Biochemist: The site on Hfq, a bacterial RNA-binding protein, mixes greasy and aromatic side chains on its strands with charged and polar groups nearby. How does an antibody Fv cover the greasy parts while giving the polar ones partners to replace water?

The target is: MNNKGHLLQDPFLNALRKEHVPVSIYLVNGIKLQGNIYSFDQYVVLLKNTVTQMVYKHAISTIVPSRPMTLNLQNPDMERDEV

The starting design is: VH: DVQLQESGPSLVKPSQTLSLTCSVTGDSIADDYWSWIRKFPGNRLEYMGYVDDEGDPDYNPSLKSRISITRDTSKNQYYLDLNSVTTEDTATYYCANLIHGYWGQGTLVTVSA VL: DIVLTQSPATLSVTPGNSVSLSCRASQSIGELLHWYQQKSHESPRLLIKFAKLLVSGIPSRFSGSGSGTDFTLSINSVETEDFGMYFCQQLYQTPWTFGGGTKLEIK

Structural biologist: All the structures and outcomes here are computed from models of the interface, not measured. Numbering runs sequentially along each chain; H: and L: mark the antibody's heavy and light chains, and unprefixed residues are Hfq's.

Initially, L:F50 lies against V44, L46 and M54, while H:Y33 and H:I99 meet Y38. Salt bridges join L:K49 to D41 and H:D31 to K18.

Biochemist: What does H:D27->Q do in CDR-H1?

Structural biologist: It is predicted to be harmless, with no gain. Neither side chain holds a steady contact with Hfq, so this charge seems dispensable. H:D31 stops packing against K18, and the starting design stays.

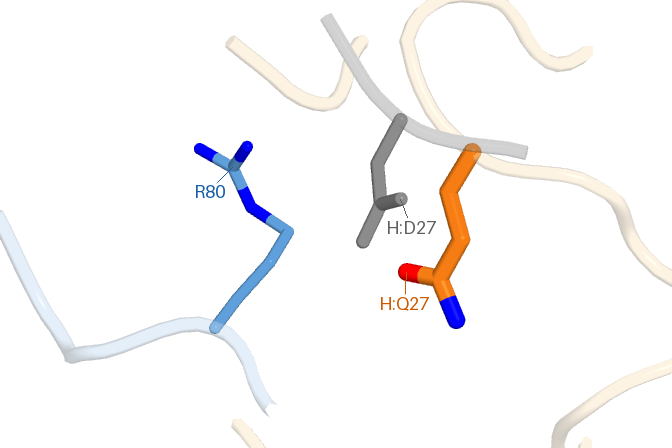
H:D27->Q is shown with R80, with the old side chain gray, the new one orange and the target blue. Here and below, any dashes link polar atoms that lie close in one sampled model; the description keeps to bonds found in a majority of the models.

Biochemist: And H:Y33->L, in the same loop?

Structural biologist: That ranks worse. Tyrosine rests against Y38, whereas the leucine candidate cannot be placed reliably. A smaller, branched side chain may be a poor replacement for a flat ring.

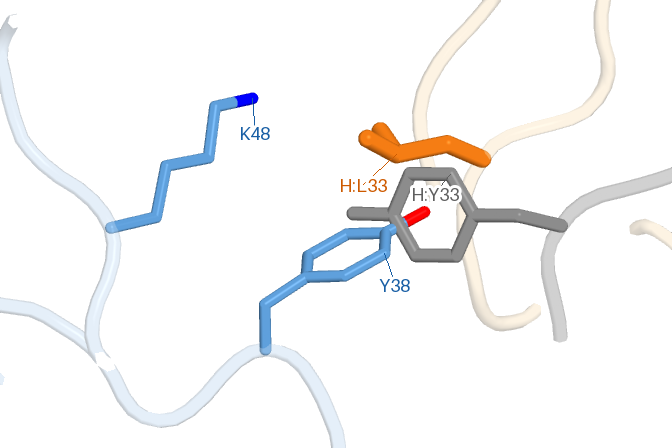
H:Y33->L is shown with Y38 and K48.

Biochemist: What about H:S28->K/H:D53->N?

Structural biologist: A predicted loss. H:S28 has no lasting contact, and H:D53 in CDR-H2 only grazes R17 and H20. Both substitutions make the binder more positive, perhaps unwelcome near R17, but the resulting pose is uncertain and neither is tested alone.

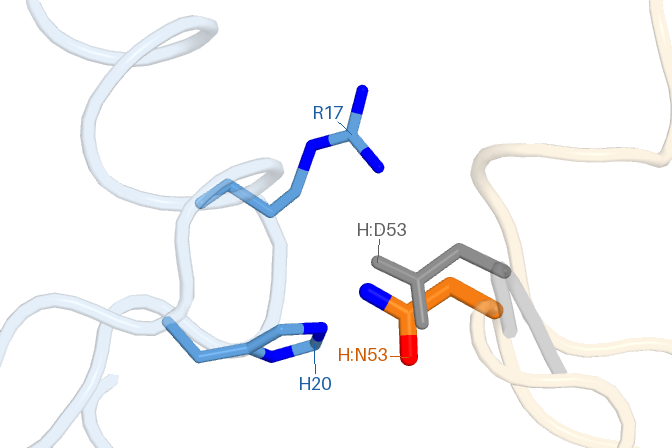
H:D53->N is shown with R17 and H20.

Biochemist: How does L:L32->F/L:L53->F fare, across CDR-L1 and CDR-L2?

Structural biologist: It ranks worse. L:L32 originally sits against T52 and M54, and L:L53 against Y56. With both enlarged, no dependable pose emerges. One or both rings may crowd spaces that suit leucine.

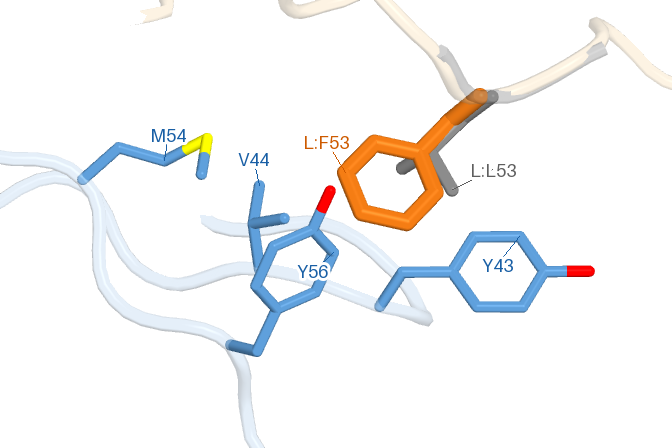
L:L53->F, overlaid on the earlier design's pose, is shown with Y43, V44, M54 and Y56.

Biochemist: What happens with H:Y33->F?

Structural biologist: It is predicted to be harmful. Phenylalanine retains the ring that meets Y38, yet the placement becomes unreliable. Since leucine also loses, I infer that the hydroxyl matters, although no starting hydrogen bond explains why.

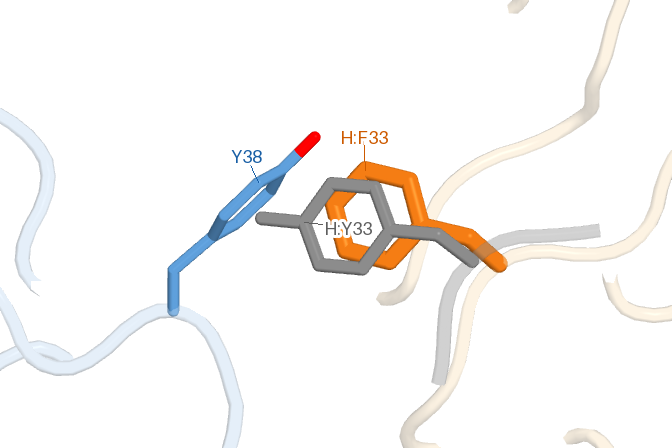
H:Y33->F is shown with Y38.

Biochemist: And H:S28->Y/L:F50->L?

Structural biologist: This candidate ranks worse, with no trustworthy pose. H:S28 has no steady contact to lose, but L:F50 in CDR-L2 spans V44, L46 and M54. Leucine may cover that hydrophobic patch less fully, though the new tyrosine could also contribute.

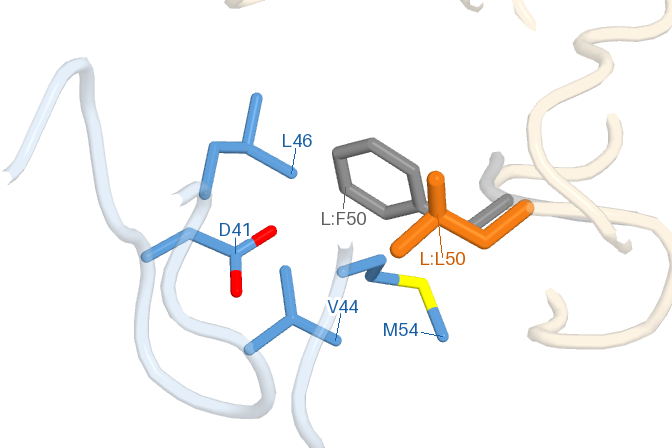
L:F50->L, overlaid on the earlier design's pose, is shown with D41, V44, L46 and M54.

Biochemist: What comes of H:G26->N/H:D27->Y?

Structural biologist: The ranking hardly moves. Neither CDR-H1 position engages Hfq steadily before or after, which probably explains the tolerance for larger side chains. The starting design remains the best design so far.

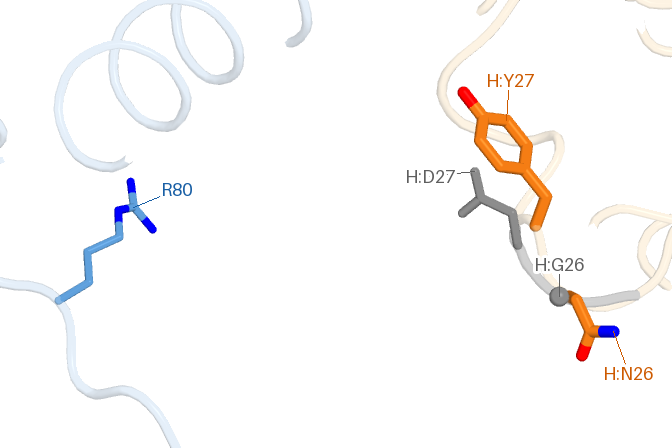
H:G26->N/H:D27->Y is shown with R80.

Biochemist: Suppose the pair is H:D27->Q/L:F50->L?

Structural biologist: That gives a predicted loss, and the binding geometry is unresolved. Because H:D27->Q is harmless alone, suspicion falls on removing the ring from V44, L46 and M54. Being hydrophobic is apparently not enough there.

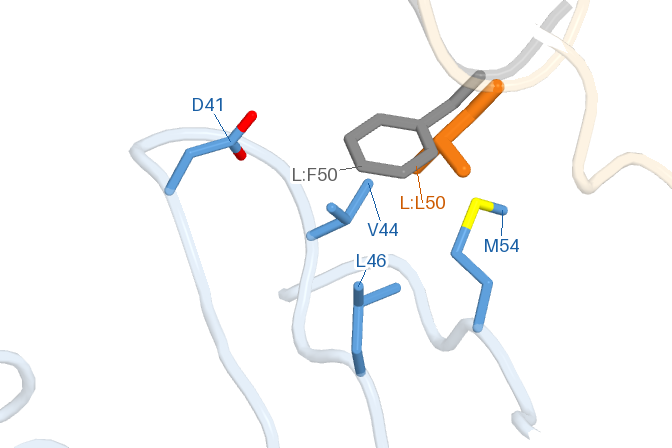
L:F50->L is shown with D41, V44, L46 and M54, with this candidate laid onto the earlier pose.

Biochemist: What about L:Y92->T/L:W96->Y in CDR-L3?

Structural biologist: It ranks about level and is not kept. Threonine gives up packing against V51 but preserves the backbone-to-backbone hydrogen bond with T52 and adds another bond to that residue. L:Y96 hydrogen-bonds to Y38, which tryptophan only brushes. Elsewhere, H:I99 gains contact with L46 while H:H100 loses its hydrogen bond to S39, so gains and losses may cancel.

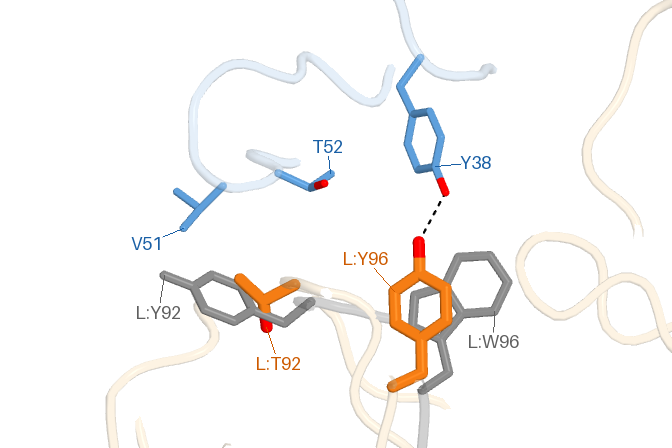
L:Y92->T/L:W96->Y is shown with Y38, V51 and T52.

Biochemist: And H:D32->G/L:L54->S, in CDR-H1 and CDR-L2?

Structural biologist: The pair is predicted to be harmful and leaves the pose in doubt. Neither original residue touches Hfq consistently, so contacts do not explain it. Glycine might loosen its loop, or serine might remove internal packing.

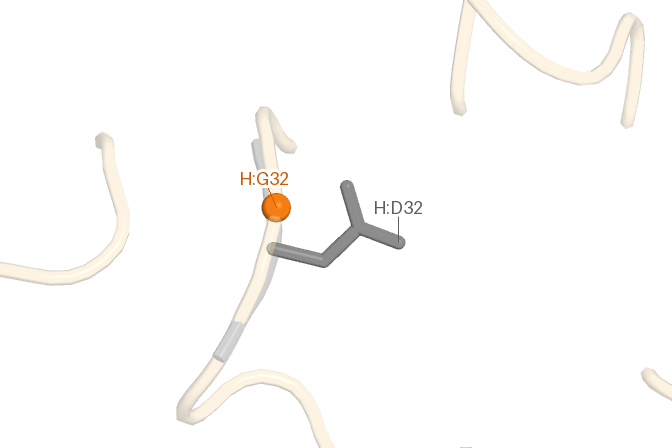
H:D32->G is overlaid on the earlier design's pose, with no target residue close enough to draw.

Biochemist: How does H:D31->S/L:L91->A compare?

Structural biologist: It ranks worse. H:D31 has a backbone hydrogen bond to R17, plus packing and a salt bridge with K18, while L:L91 in CDR-L3 just skims T52. Both replacements are smaller and serine is uncharged, but without a reliable pose I cannot apportion the loss.

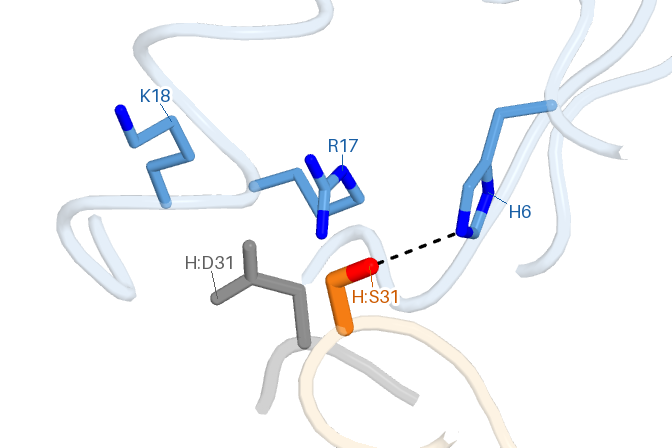
H:D31->S is shown with the target's H6, R17 and K18.

Biochemist: What does L:E31->Q/L:Y92->L do?

Structural biologist: It brings a predicted loss, with no settled placement. L:E31 in CDR-L1 lies against M54 and hydrogen-bonds to Y56, while L:Y92 meets V51 and the T52 backbone. A neutral amide may accept the Y56 bond less well than a carboxylate, though either substitution could be responsible.

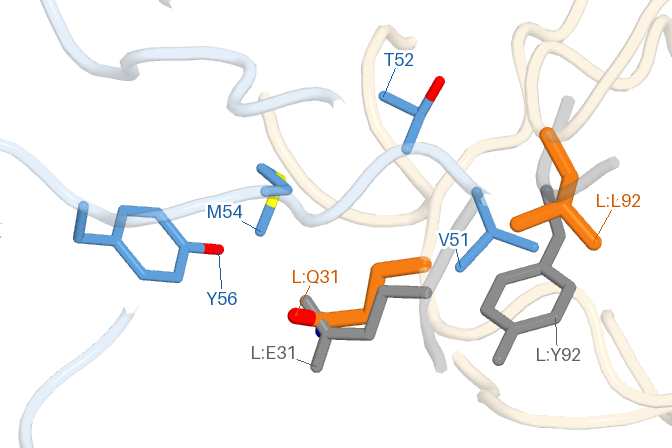
L:E31->Q/L:Y92->L is shown with V51, T52, M54 and Y56.

Biochemist: And H:D31->Y/L:L54->D?

Structural biologist: This ranks better and becomes the best design so far. H:Y31 keeps the backbone hydrogen bond to R17 and the packing against K18, without the salt bridge. L:D54 comes into slight contact with Y43, while H:E54 loses its hydrogen bond to the target's H20.

A ring can lie along lysine's hydrocarbon stem as serine cannot, so packing may matter more than charge here. Still, the credit belongs to the pair.

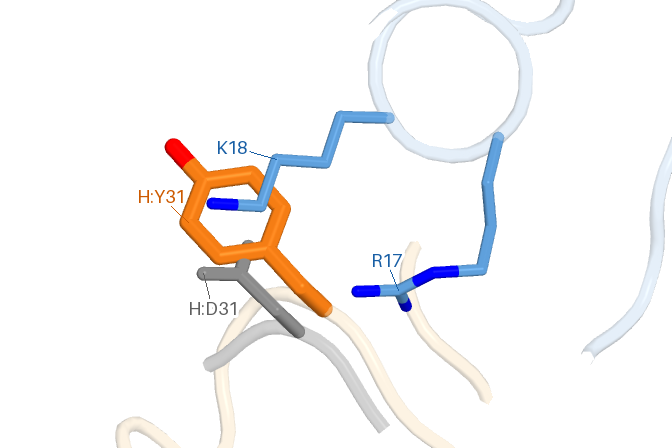
H:D31->Y is shown with R17 and K18.

Biochemist: On that background, what does L:W96->Y do alone?

Structural biologist: It gives a predicted gain and is carried forward. A glancing contact with Y38 again becomes a hydrogen bond, H:I99 reaches L46, and L:Q93 settles against V51. The slimmer ring and its hydroxyl seem to suit Y38's polar tip. In the earlier pairing, L:Y92->T or the different background may mask that benefit.

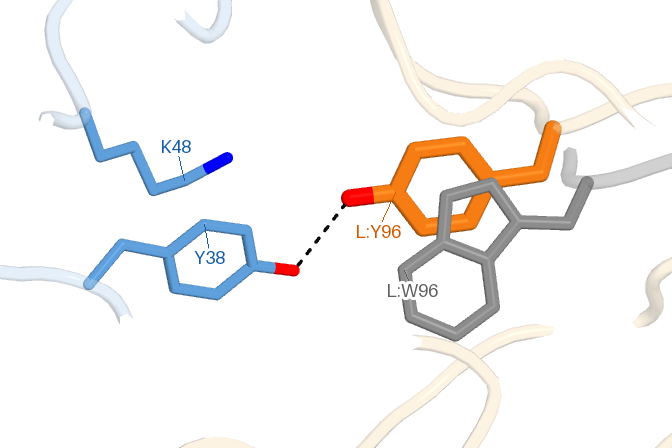
L:W96->Y is shown with Y38 and K48.

Biochemist: What about L:L32->I?

Structural biologist: It ranks worse than the best design so far. Isoleucine still meets T52 and M54, but L:K49 loses a hydrogen bond to Q42, and both L:K49 and L:L53 lose packing against Y43, all contacts acquired since the start. Branching nearer the backbone may shift how the light chain sits.

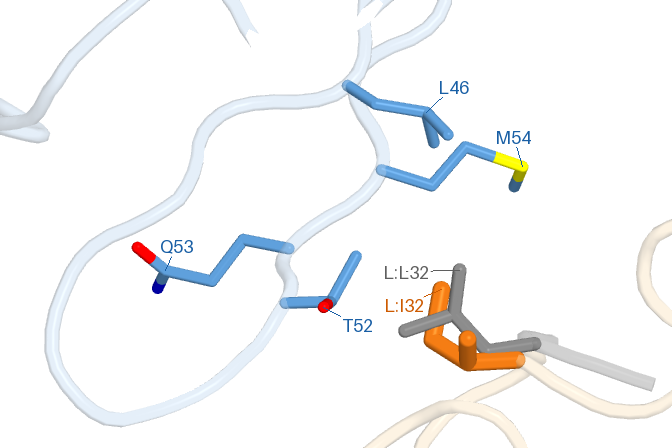
L:L32->I is shown with L46, T52, Q53 and M54.

Biochemist: How does H:L98->D/L:Y92->L fare?

Structural biologist: It is predicted to be helpful, and both substitutions are kept. L:L92 retains the V51 packing and the backbone-to-backbone bond with T52, and adds another backbone hydrogen bond to T52. Leucine thus combines what tyrosine and threonine each offer. In CDR-H3, neither H:L98 nor H:D98 contacts Hfq steadily, though neighboring H:I99 gains packing against S39.

Neither substitution is isolated, but the result makes L:E31->Q the likelier culprit in the earlier loss involving L:Y92->L.

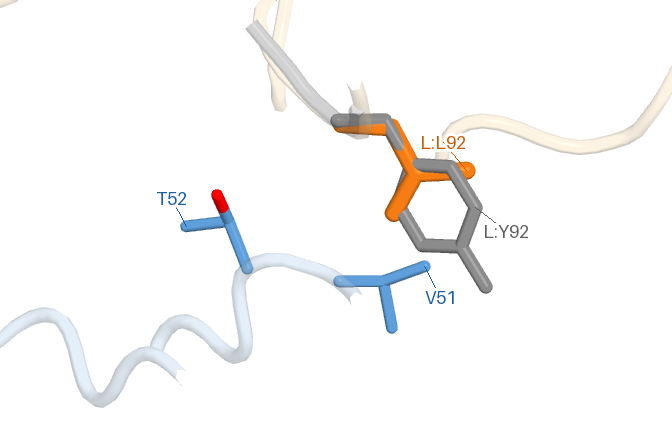
L:Y92->L is shown with V51 and T52.

Biochemist: What happens with L:K49->P/L:Y96->E?

Structural biologist: A large predicted loss, with no credible pose. In the best design so far, framework residue L:K49 pairs with D41, hydrogen-bonds to Q42 and leans on Y43, while L:Y96 hydrogen-bonds to Y38 and K48. Proline lacks lysine's charge and reach and may distort the backbone. Glutamate replaces a ring with a charge that could be costly to bury.

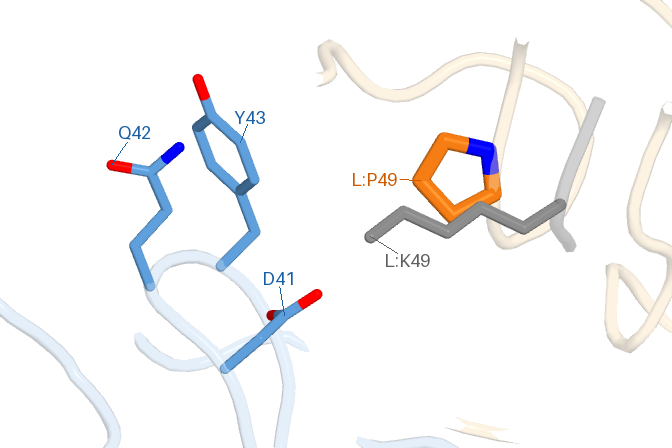
L:K49->P is shown with D41, Q42 and Y43.

Biochemist: And H:Y50->V/L:K49->G?

Structural biologist: That ranks far worse and cannot be positioned with confidence. H:Y50 in CDR-H2 only grazes K48, whereas glycine removes the whole side chain serving D41, Q42 and Y43. Both large losses remove L:K49, suggesting that it is an anchor, although each includes another substitution.

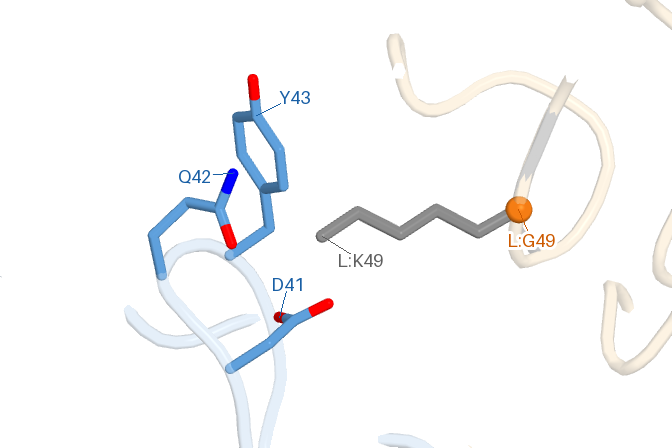
L:K49->G, overlaid on the earlier design's pose, is shown with D41, Q42 and Y43.

Biochemist: Which design is best overall?

Structural biologist: The one carrying H:D31->Y/H:L98->D/L:L54->D/L:Y92->L/L:W96->Y. It ranks far better than the start, with moderate confidence in its predicted interface.

Its sequence is: VH: DVQLQESGPSLVKPSQTLSLTCSVTGDSIAYDYWSWIRKFPGNRLEYMGYVDDEGDPDYNPSLKSRISITRDTSKNQYYLDLNSVTTEDTATYYCANDIHGYWGQGTLVTVSA VL: DIVLTQSPATLSVTPGNSVSLSCRASQSIGELLHWYQQKSHESPRLLIKFAKLDVSGIPSRFSGSGSGTDFTLSINSVETEDFGMYFCQQLLQTPYTFGGGTKLEIK

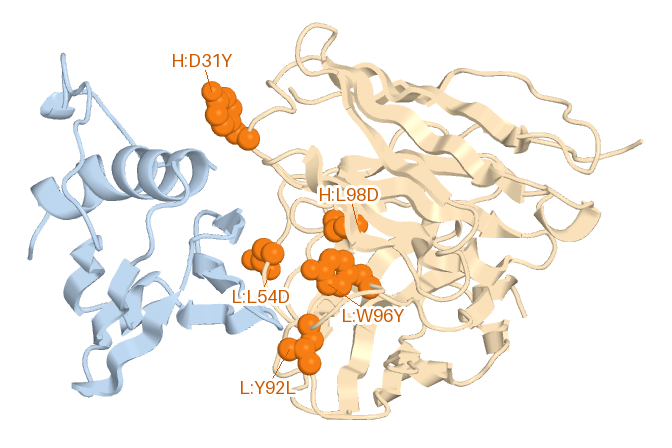
The whole final complex is shown with Hfq pale blue, the binder pale orange and side chains that differ from the start as orange spheres.

Biochemist: So what does this target want from a binder?

Structural biologist: The predictions favor closely matched hydrophobic shapes over the strands: an aromatic L:F50 on V44, L46 and M54, leucine at L:L32 against T52 and M54, and H:I99 across Y38, S39 and L46. Around Y38 and K48 they favor tyrosines, with H:Y33 packing and L:Y96 hydrogen-bonding.

Less directly, the paired substitutions support a long, positive L:K49 beside D41, an acidic L:E31 facing Y56, a ring at H:Y31 against K18, and L:L92 covering V51 while its backbone pairs with T52.

The predictions argue against removing that lysine, shrinking L:F50, stripping the hydroxyl from H:Y33 or reshaping L:L32. Even conservative substitutions can rank worse at such contacts, while those at H:G26 and H:D27, which have no steady partner, offer no predicted gain.